# Exploring a minibinder for a Clostridiaceae sigma factor

The target is a sigma-70 family RNA polymerase sigma factor from Clostridiaceae.

Target sequence: MKEKVKNNVTKEERRQMKQKLFRWGRTVDFCRNKQREIEKLQMIIKNYLMLEKNVPFLGKKDADCFIEAKQLYEMEVNKMEEYICKEMKQYSEMERYIEQLNYDEQMFLKLRYQKGHQYDYIALNTHKSRAKCFRDHDLILDKLILICRKQKAVA

Starting binder: MSKEEEEEYEKIMDIFFDVLDVLFKLIMFVLKIIKKMGGKDGKLKKILKKLFRAAEKLHFKFFKMMSKDTKKHYKEYEEEGEEEFEED

The predicted pose of the binder on its target:
Amino acid sequence: MKEKVKNNVTKEERRQMKQKLFRWGRTVDFCRNKQREIEKLQMIIKNYLMLEKNVPFLGKKDADCFIEAKQLYEMEVNKMEEYICKEMKQYSEMERYIEQLNYDEQMFLKLRYQKGHQYDYIALNTHKSRAKCFRDHDLILDKLILICRKQKAVA
Amino acid sequence: MSKEEEEEYEKIMDIFFDVLDVLFKLIMFVLKIIKKMGGKDGKLKKILKKLFRAAEKLHFKFFKMMSKDTKKHYKEYEEEGEEEFEED
Repeated sequence: MKEKVKNNVTKEERRQMKQKLFRWGRTVDFCRNKQREIEKLQMIIKNYLMLEKNVPFLGKKDADCFIEAKQLYEMEVNKMEEYICKEMKQYSEMERYIEQLNYDEQMFLKLRYQKGHQYDYIALNTHKSRAKCFRDHDLILDKLILICRKQKAVA
Repeated sequence: MSKEEEEEYEKIMDIFFDVLDVLFKLIMFVLKIIKKMGGKDGKLKKILKKLFRAAEKLHFKFFKMMSKDTKKHYKEYEEEGEEEFEED
């Protein structure tokens, strides 16, 4: 049997790839914002550590509430660190796929998904009609989907 | 979320953090006075409990706002993918 099962790209696969690209385009800013939130939480945790020396002056109920609050901040820092790790893994995987595209295709994705430009702006900057930009976008999506299928098959 | 909405969120979060920081400094100040008085001032302990309650309320508001912002980020990814698909 010929390995020419047509590599038909479904509408659902294109939708999922768009979501991955929106995520890819925003991952660095998302992780930077989460890192700033971690730094604020760590300063609050440091304040709670300074208060821990004074727990004996509080009743047991207030001491337990204080310890529970600190634990919540510590759990939130761990959650945010896991978010950053997960997001950076997905970003690196998408980077490996995008690097296999040619320069013009990569620039299109950067304009659309990292810089967030609308098709009108992209059309002007690439000297294409708006309709051409829509078609090129679909072709790029199909290429990425095929690259992703190949990588999963090899693994 | 627009750039203006993101900047407003960041300002609000900075204000909440600054208020929390001031509250912790006040808690530490009251605790130092209570220690100096041998731990026996009931009025100051009552004030300390009120400060803890205020910090606790701001703490939960702070977590709520962070969780809402994170969920909004993921919802925006889903909406933009759908809109773009439907344009043609």

All structures and binding outcomes here are computed predictions, not assay results.

## Round 1

Q: Should leucine in place of the binder's Glu56 be avoided?

A: No, it greatly boosts predicted binding, and this design becomes the current lead. Glu56 only grazes target Cys65, whereas leucine packs against both Cys65 and Tyr48 as the pose shifts. This largely nonpolar patch probably suits a hydrocarbon side chain better than a charge.

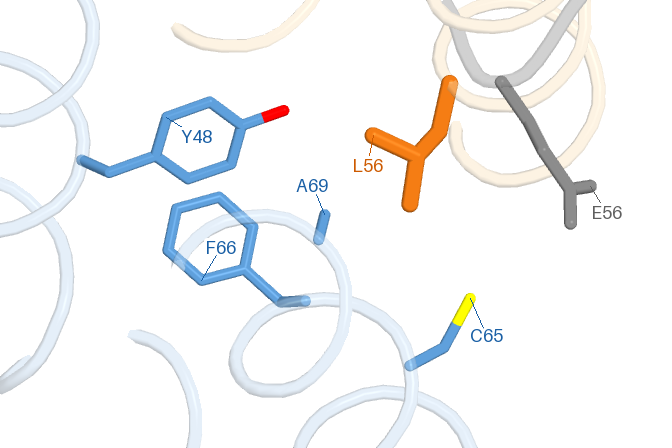
Leucine (orange) in place of Glu56 (gray), with target Tyr48, Cys65, Phe66 and Ala69 (blue). Only one of the repeated predictions is pictured each time, with dashes for its possible hydrogen bonds; the text goes by what most predictions agree on, which may be fewer bonds.

## Round 2

Q: How do leucine in place of Met1 and aspartate in place of Glu82 affect target engagement?

A: Probably no change, so the current lead stays. Position 1 loses a faint contact with target Arg26. Glu82 brushes target Arg15 and Gln19, while aspartate meets Phe22 and forms a salt bridge with Arg112, to no apparent benefit.

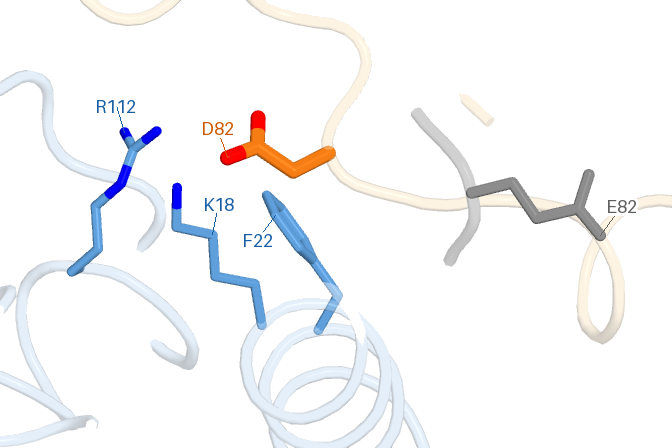
Aspartate in place of Glu82, with target Lys18, Phe22 and Arg112.

## Round 3

Q: Does glutamate in place of Lys45 compromise recognition of the target?

A: Yes, predicted recognition suffers badly, and the swap is dropped. Both side chains merely skim target Phe57, so local contacts do not explain it. The charge reversal comes with a shifted pose, in which binder Tyr9 loses its hydrogen bond to target Lys34.

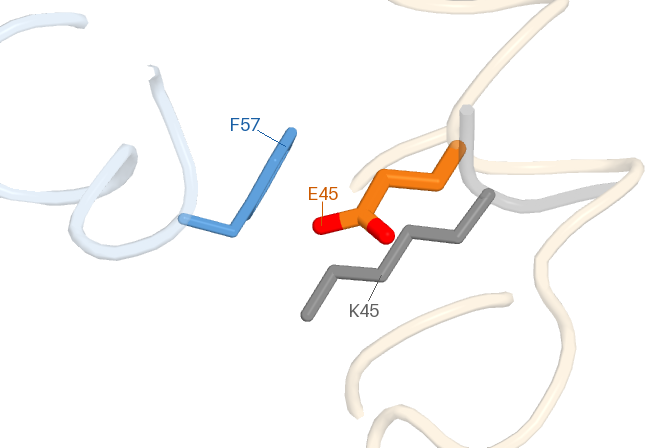
Glutamate in place of Lys45, with target Phe57.

## Round 4

Q: Should isoleucine in place of Glu82 be avoided?

A: Not necessarily; it is predicted to be neutral and is not kept. Isoleucine rests against target Lys18, Gln19 and Phe22, making more contact than glutamate. With aspartate also tolerated, this position at the end of the second helix seems to matter little.

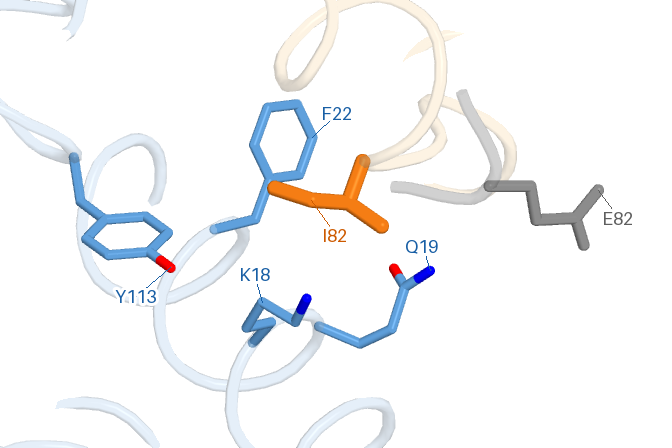
Isoleucine in place of Glu82, with target Lys18, Gln19, Phe22 and Tyr113.

## Round 5

Q: What do asparagine in place of His59 and isoleucine in place of Tyr74 mean for target engagement?

A: Probably stronger engagement, and both enter the current lead. Asparagine keeps histidine's hydrogen bond to target Tyr73 and adds one to Tyr48, as an amide can both donate and accept. Isoleucine retains tyrosine's packing on target Phe30 and Tyr83 but leaves Lys34. Elsewhere, binder Ser67 gains a hydrogen bond to target Glu76. Neither swap can be credited alone.

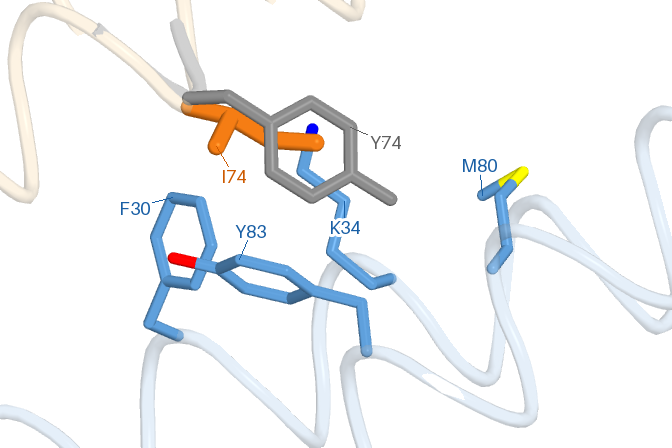
Isoleucine in place of Tyr74, with target Phe30, Lys34, Met80 and Tyr83.

## Round 6

Q: Do glutamate in place of Lys35 and glutamine in place of Lys49 compromise recognition?

A: Yes, modelled recognition falls sharply, and both are discarded. In the first helix, Lys35 lies against target Phe57, a contact glutamate loses. Lys49 packs on target Leu58 and hydrogen-bonds to its backbone, whereas glutamine hardly reaches it. Either loss could be responsible.

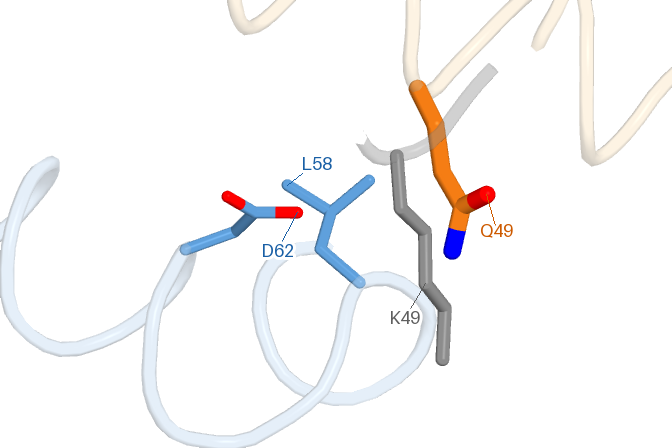
Glutamine in place of Lys49, with target Leu58 and Asp62.

## Round 7

Q: Should tyrosine in place of Lys64 and aspartate in place of Glu78 be avoided?

A: Not necessarily; the pair is computed to be neutral, leaving the current lead unchanged. Neither residue at 64 holds a contact. Aspartate preserves Glu78's salt bridge to target Arg23 and hydrogen bond to Tyr83, though it loses packing on that ring and sits near the like-charged Glu87.

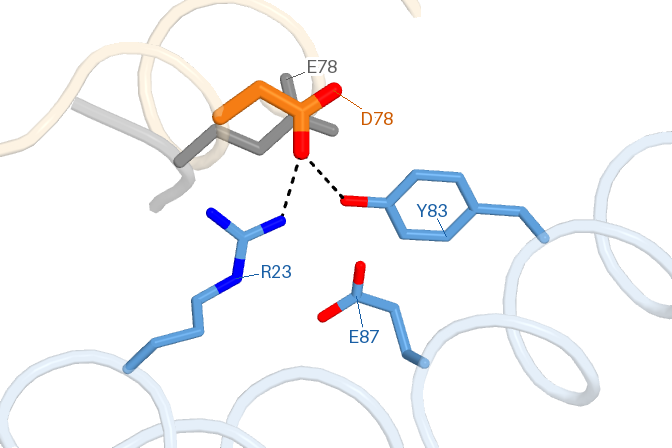
Aspartate in place of Glu78, with target Arg23, Tyr83 and Glu87.

## Round 8

Q: How do leucine in place of Gly81 and alanine in place of Phe85 affect engagement?

A: Probably no change, and neither is adopted. Leucine packs on target Phe22 and Arg23, where glycine offers little. In the binder's tail, alanine trades phenylalanine's contacts with target Phe22, Arg112 and Tyr113 for Lys18 and Gln19. The effects may cancel, or both may be small.

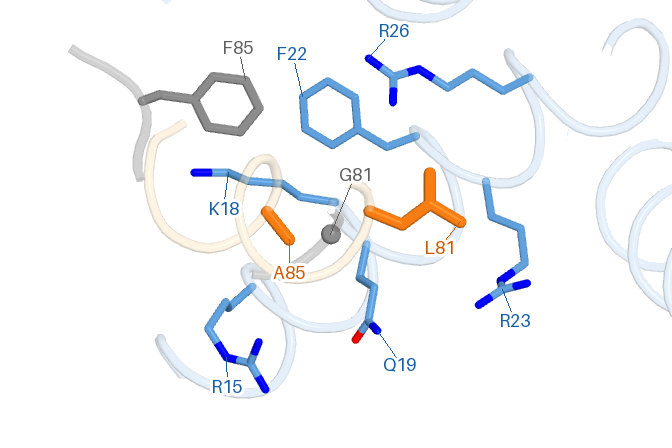
Leucine in place of Gly81 and alanine in place of Phe85, with target Lys18, Gln19, Phe22 and Arg23.

## Round 9

Q: Do asparagine in place of Asp14 and aspartate in place of the binder's Glu87 compromise recognition?

A: No, predicted recognition is unaffected, and the current lead stands. Asp14's salt bridge with target Lys40 becomes a hydrogen bond, which apparently suffices. Position 87 goes from no stable contact to brushing target Gln118.

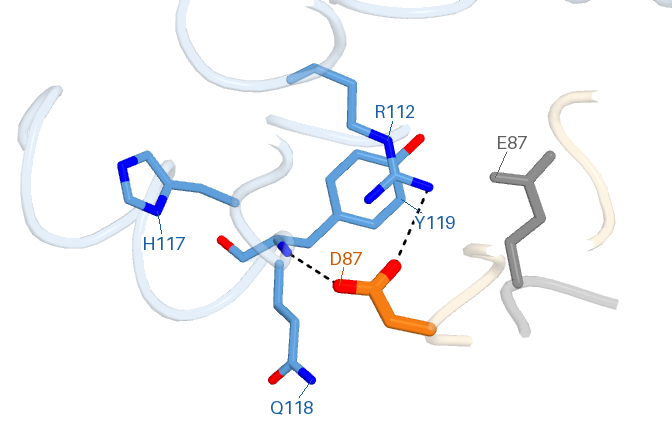
Aspartate in place of binder Glu87, with target Arg112, His117, Gln118 and Tyr119.

## Round 10

Q: Should glutamate in place of Phe17 and tryptophan in place of Phe85 be avoided?

A: Together, yes: predicted binding drops, so both are left behind. Phe17 spreads over target Glu37, Lys40, Leu41 and Ile44, while glutamate keeps only Lys40, adding a salt bridge. Tryptophan holds target Phe22 but loses Arg112 and Tyr113. Since position 85 tolerates alanine in round 8, the lost nonpolar cover at 17 is the likelier cause.

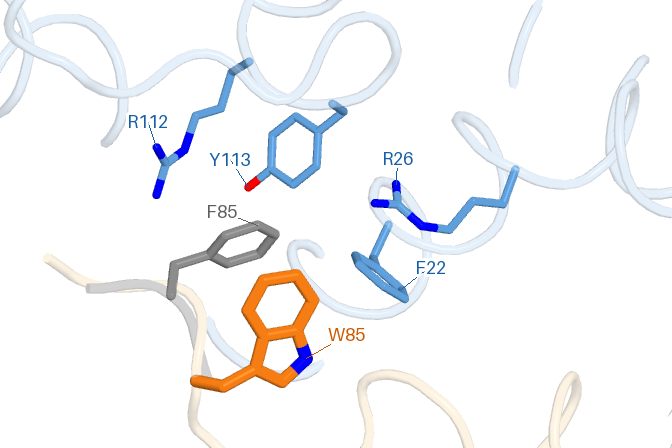
Tryptophan in place of Phe85, with target Phe22, Arg26, Arg112 and Tyr113.

## Round 11

Q: What follows for engagement from leucine in place of Phe24 and phenylalanine in place of Tyr77?

A: Probably no change, and the current lead remains. Leucine keeps target Asn47 and Tyr48, exchanging Leu51 for Ile44. Phenylalanine loses the hydrogen bonds to target Thr27 and Glu87 but still packs on Arg23, Arg26, Thr27 and Phe30, suggesting the ring matters more than the hydroxyl.

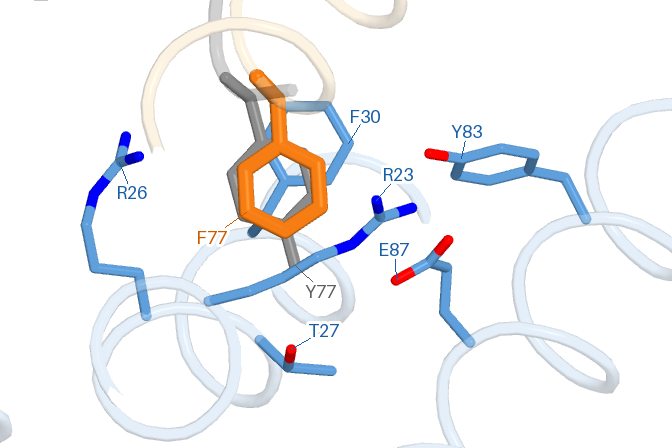
Phenylalanine in place of Tyr77, with target Arg23, Arg26, Thr27, Phe30 and Glu87.

## Round 12

Q: Does tyrosine in place of Leu20 compromise recognition?

A: Yes, predicted recognition is severely compromised, and leucine stays. Both residues touch target Ile44, but with tyrosine, binder Phe24, Phe52 and Leu56 lose target Tyr48, Phe66 and Cys65, respectively. The larger ring may wedge this closely packed region apart.

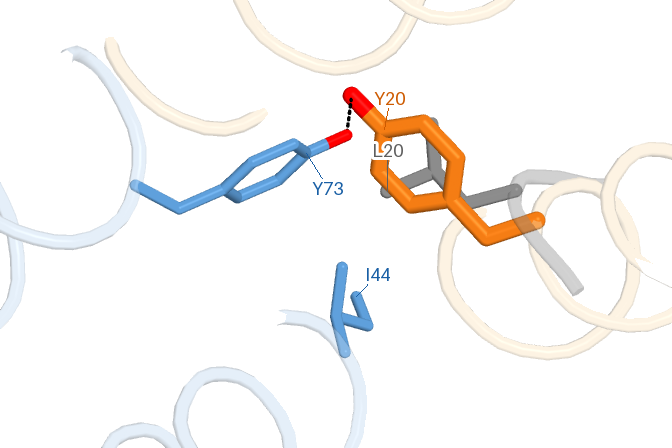
Tyrosine in place of Leu20, with target Ile44 and Tyr73.

## Round 13

Q: Should aspartate in place of Glu78 and phenylalanine in place of Gly81 be avoided?

A: Not necessarily; they are modelled as neutral and are not carried forward. Aspartate again keeps its links to target Arg23 and Tyr83. Phenylalanine adds packing on target Phe22, Arg23 and Arg26, but binder Tyr77 loses Arg23 and its hydrogen bond to Thr27. As in round 8, bulk at 81 may simply displace a neighbour's contacts.

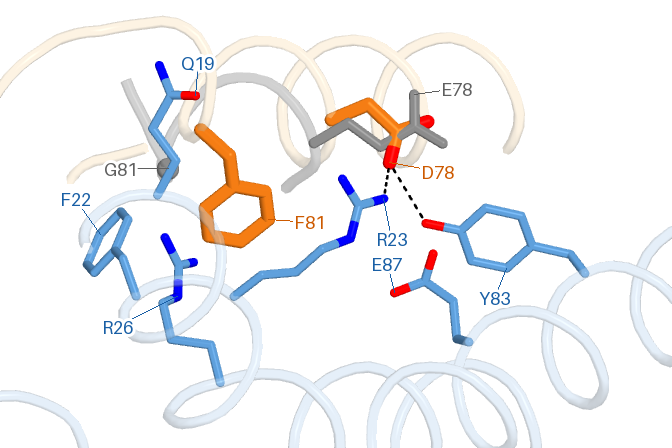
Aspartate in place of Glu78 and phenylalanine in place of Gly81, with target Phe22, Arg23, Arg26 and Tyr83.

## Round 14

Q: What is the consequence for engagement of glutamate in place of Lys35 alone?

A: Probably much weaker engagement, so lysine is retained. Contact with target Phe57 vanishes again, and this swap could account for round 6 by itself. Lysine's long chain and positive charge plausibly suit an aromatic ring better than a carboxylate does.

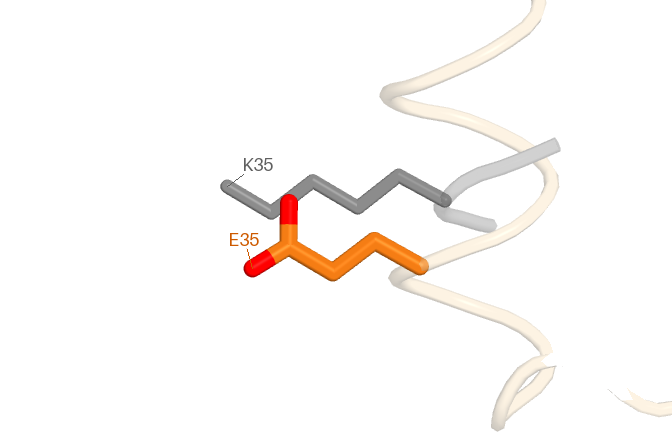
Glutamate in place of Lys35, with no target residue near enough to draw.

## Round 15

Q: Does glycine in place of Ser67 compromise recognition?

A: Yes, computed recognition is far poorer, and the swap is set aside. Glycine loses serine's hydrogen bond to target Glu76, and binder Tyr9 and Glu10 lose theirs to target Lys34, Glu37 and Asn33. Glycine's flexibility may also loosen the second helix.

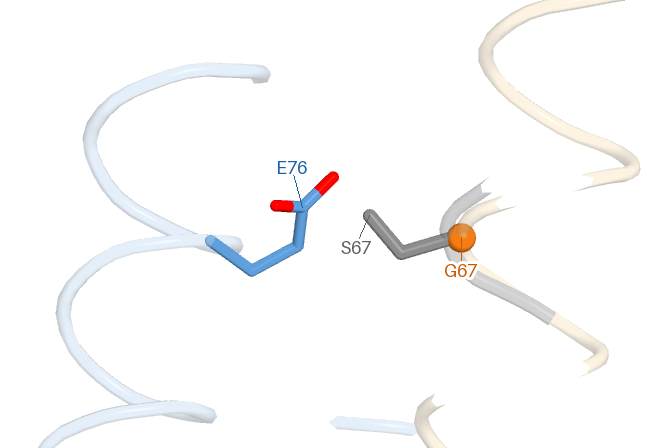
Glycine in place of Ser67, with target Glu76.

## Round 16

Q: Should aspartate in place of Gly39 be avoided?

A: Not necessarily; it is predicted to be neutral, and the current lead holds. Neither residue makes lasting contact from this loop between the helices, which probably explains the tolerance.

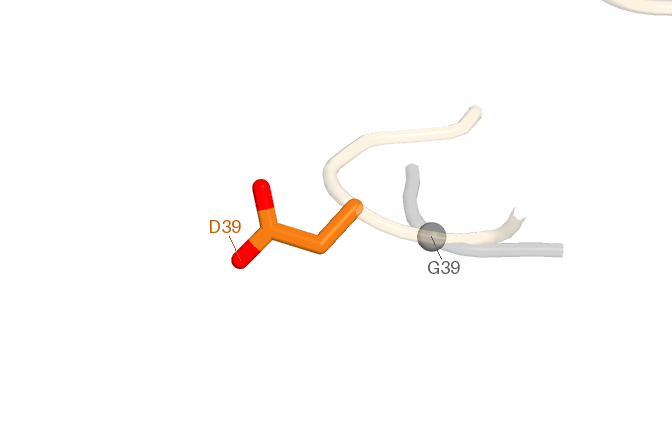
Aspartate in place of Gly39, with no target residue near enough to draw.

## Round 17

Q: How do glutamine in place of Met13 and arginine in place of Leu56 affect engagement?

A: Probably far weaker engagement, and neither is kept. Met13's packing on target Glu37 fades with glutamine. Arginine keeps target Cys65 but loses leucine's contacts with Tyr48 and Phe66. Alongside round 1, this suggests the patch disfavors either charge, though the swap at 13 may contribute.

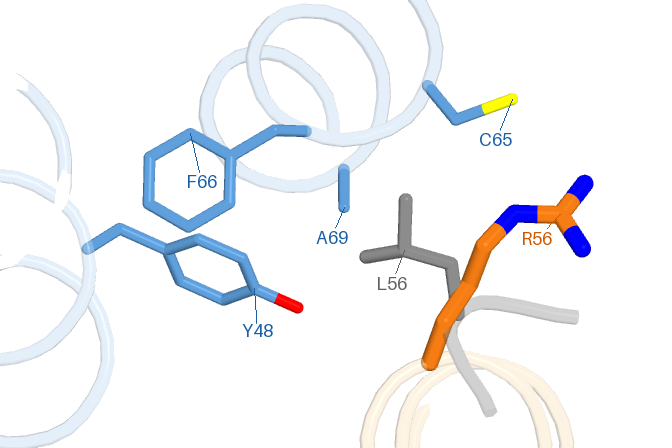
Arginine in place of Leu56, with target Tyr48, Cys65, Phe66 and Ala69.

## Round 18

Q: Do tyrosine in place of Met1 and asparagine in place of Phe52 compromise recognition?

A: Yes, predicted recognition declines steeply, and both are dropped. Position 1 has no stable contact either way. Phe52 packs against target Leu58, Asp62 and Phe66, which the small, polar asparagine scarcely reaches, making that swap the likely cause.

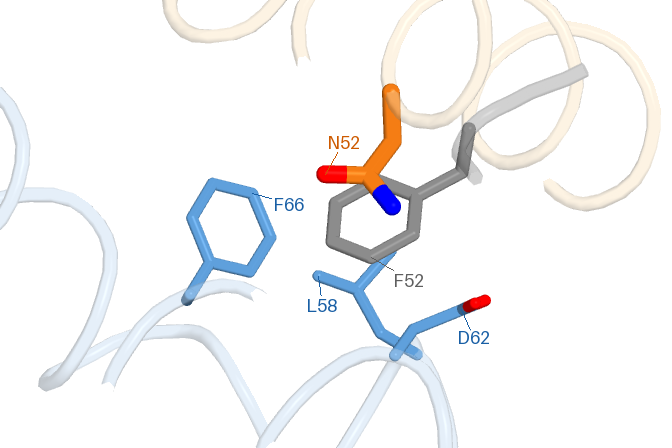
Asparagine in place of Phe52, with target Leu58, Asp62 and Phe66.

## What this target wants

The best design comes from round 5 and carries Leu56, Asn59 and Ile74. It is predicted to bind far better than the starting binder, with a confidently modelled interface.

Final binder: MSKEEEEEYEKIMDIFFDVLDVLFKLIMFVLKIIKKMGGKDGKLKKILKKLFRAALKLNFKFFKMMSKDTKKHIKEYEEEGEEEFEED

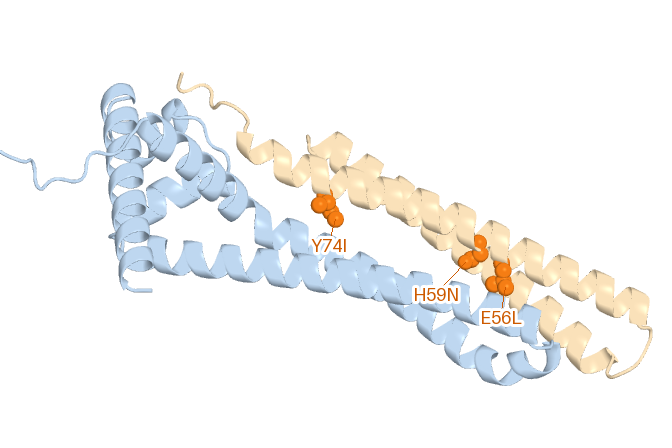
The final complex, with the target pale blue, the binder pale orange and side chains that differ from the start as orange spheres.

The predictions favor a nonpolar core: binder Leu56 against target Tyr48, Cys65 and Phe66, and Leu20 against target Ile44. Paired swaps suggest that binder Phe17 and Phe52 should also stay large and hydrophobic. Around this core, the models prefer binder Lys35 on target Phe57, Ser67 bonded to target Glu76, and the combination of Asn59 between target Tyr48 and Tyr73 with Ile74 on target Phe30 and Tyr83.

They disfavor charge at binder position 56, tyrosine at 20, glycine at 67, and glutamate at 35 or 45, the last for unclear reasons. Binder position 39 appears tolerant, and extra contacts at 81 and 82 bring no predicted gain.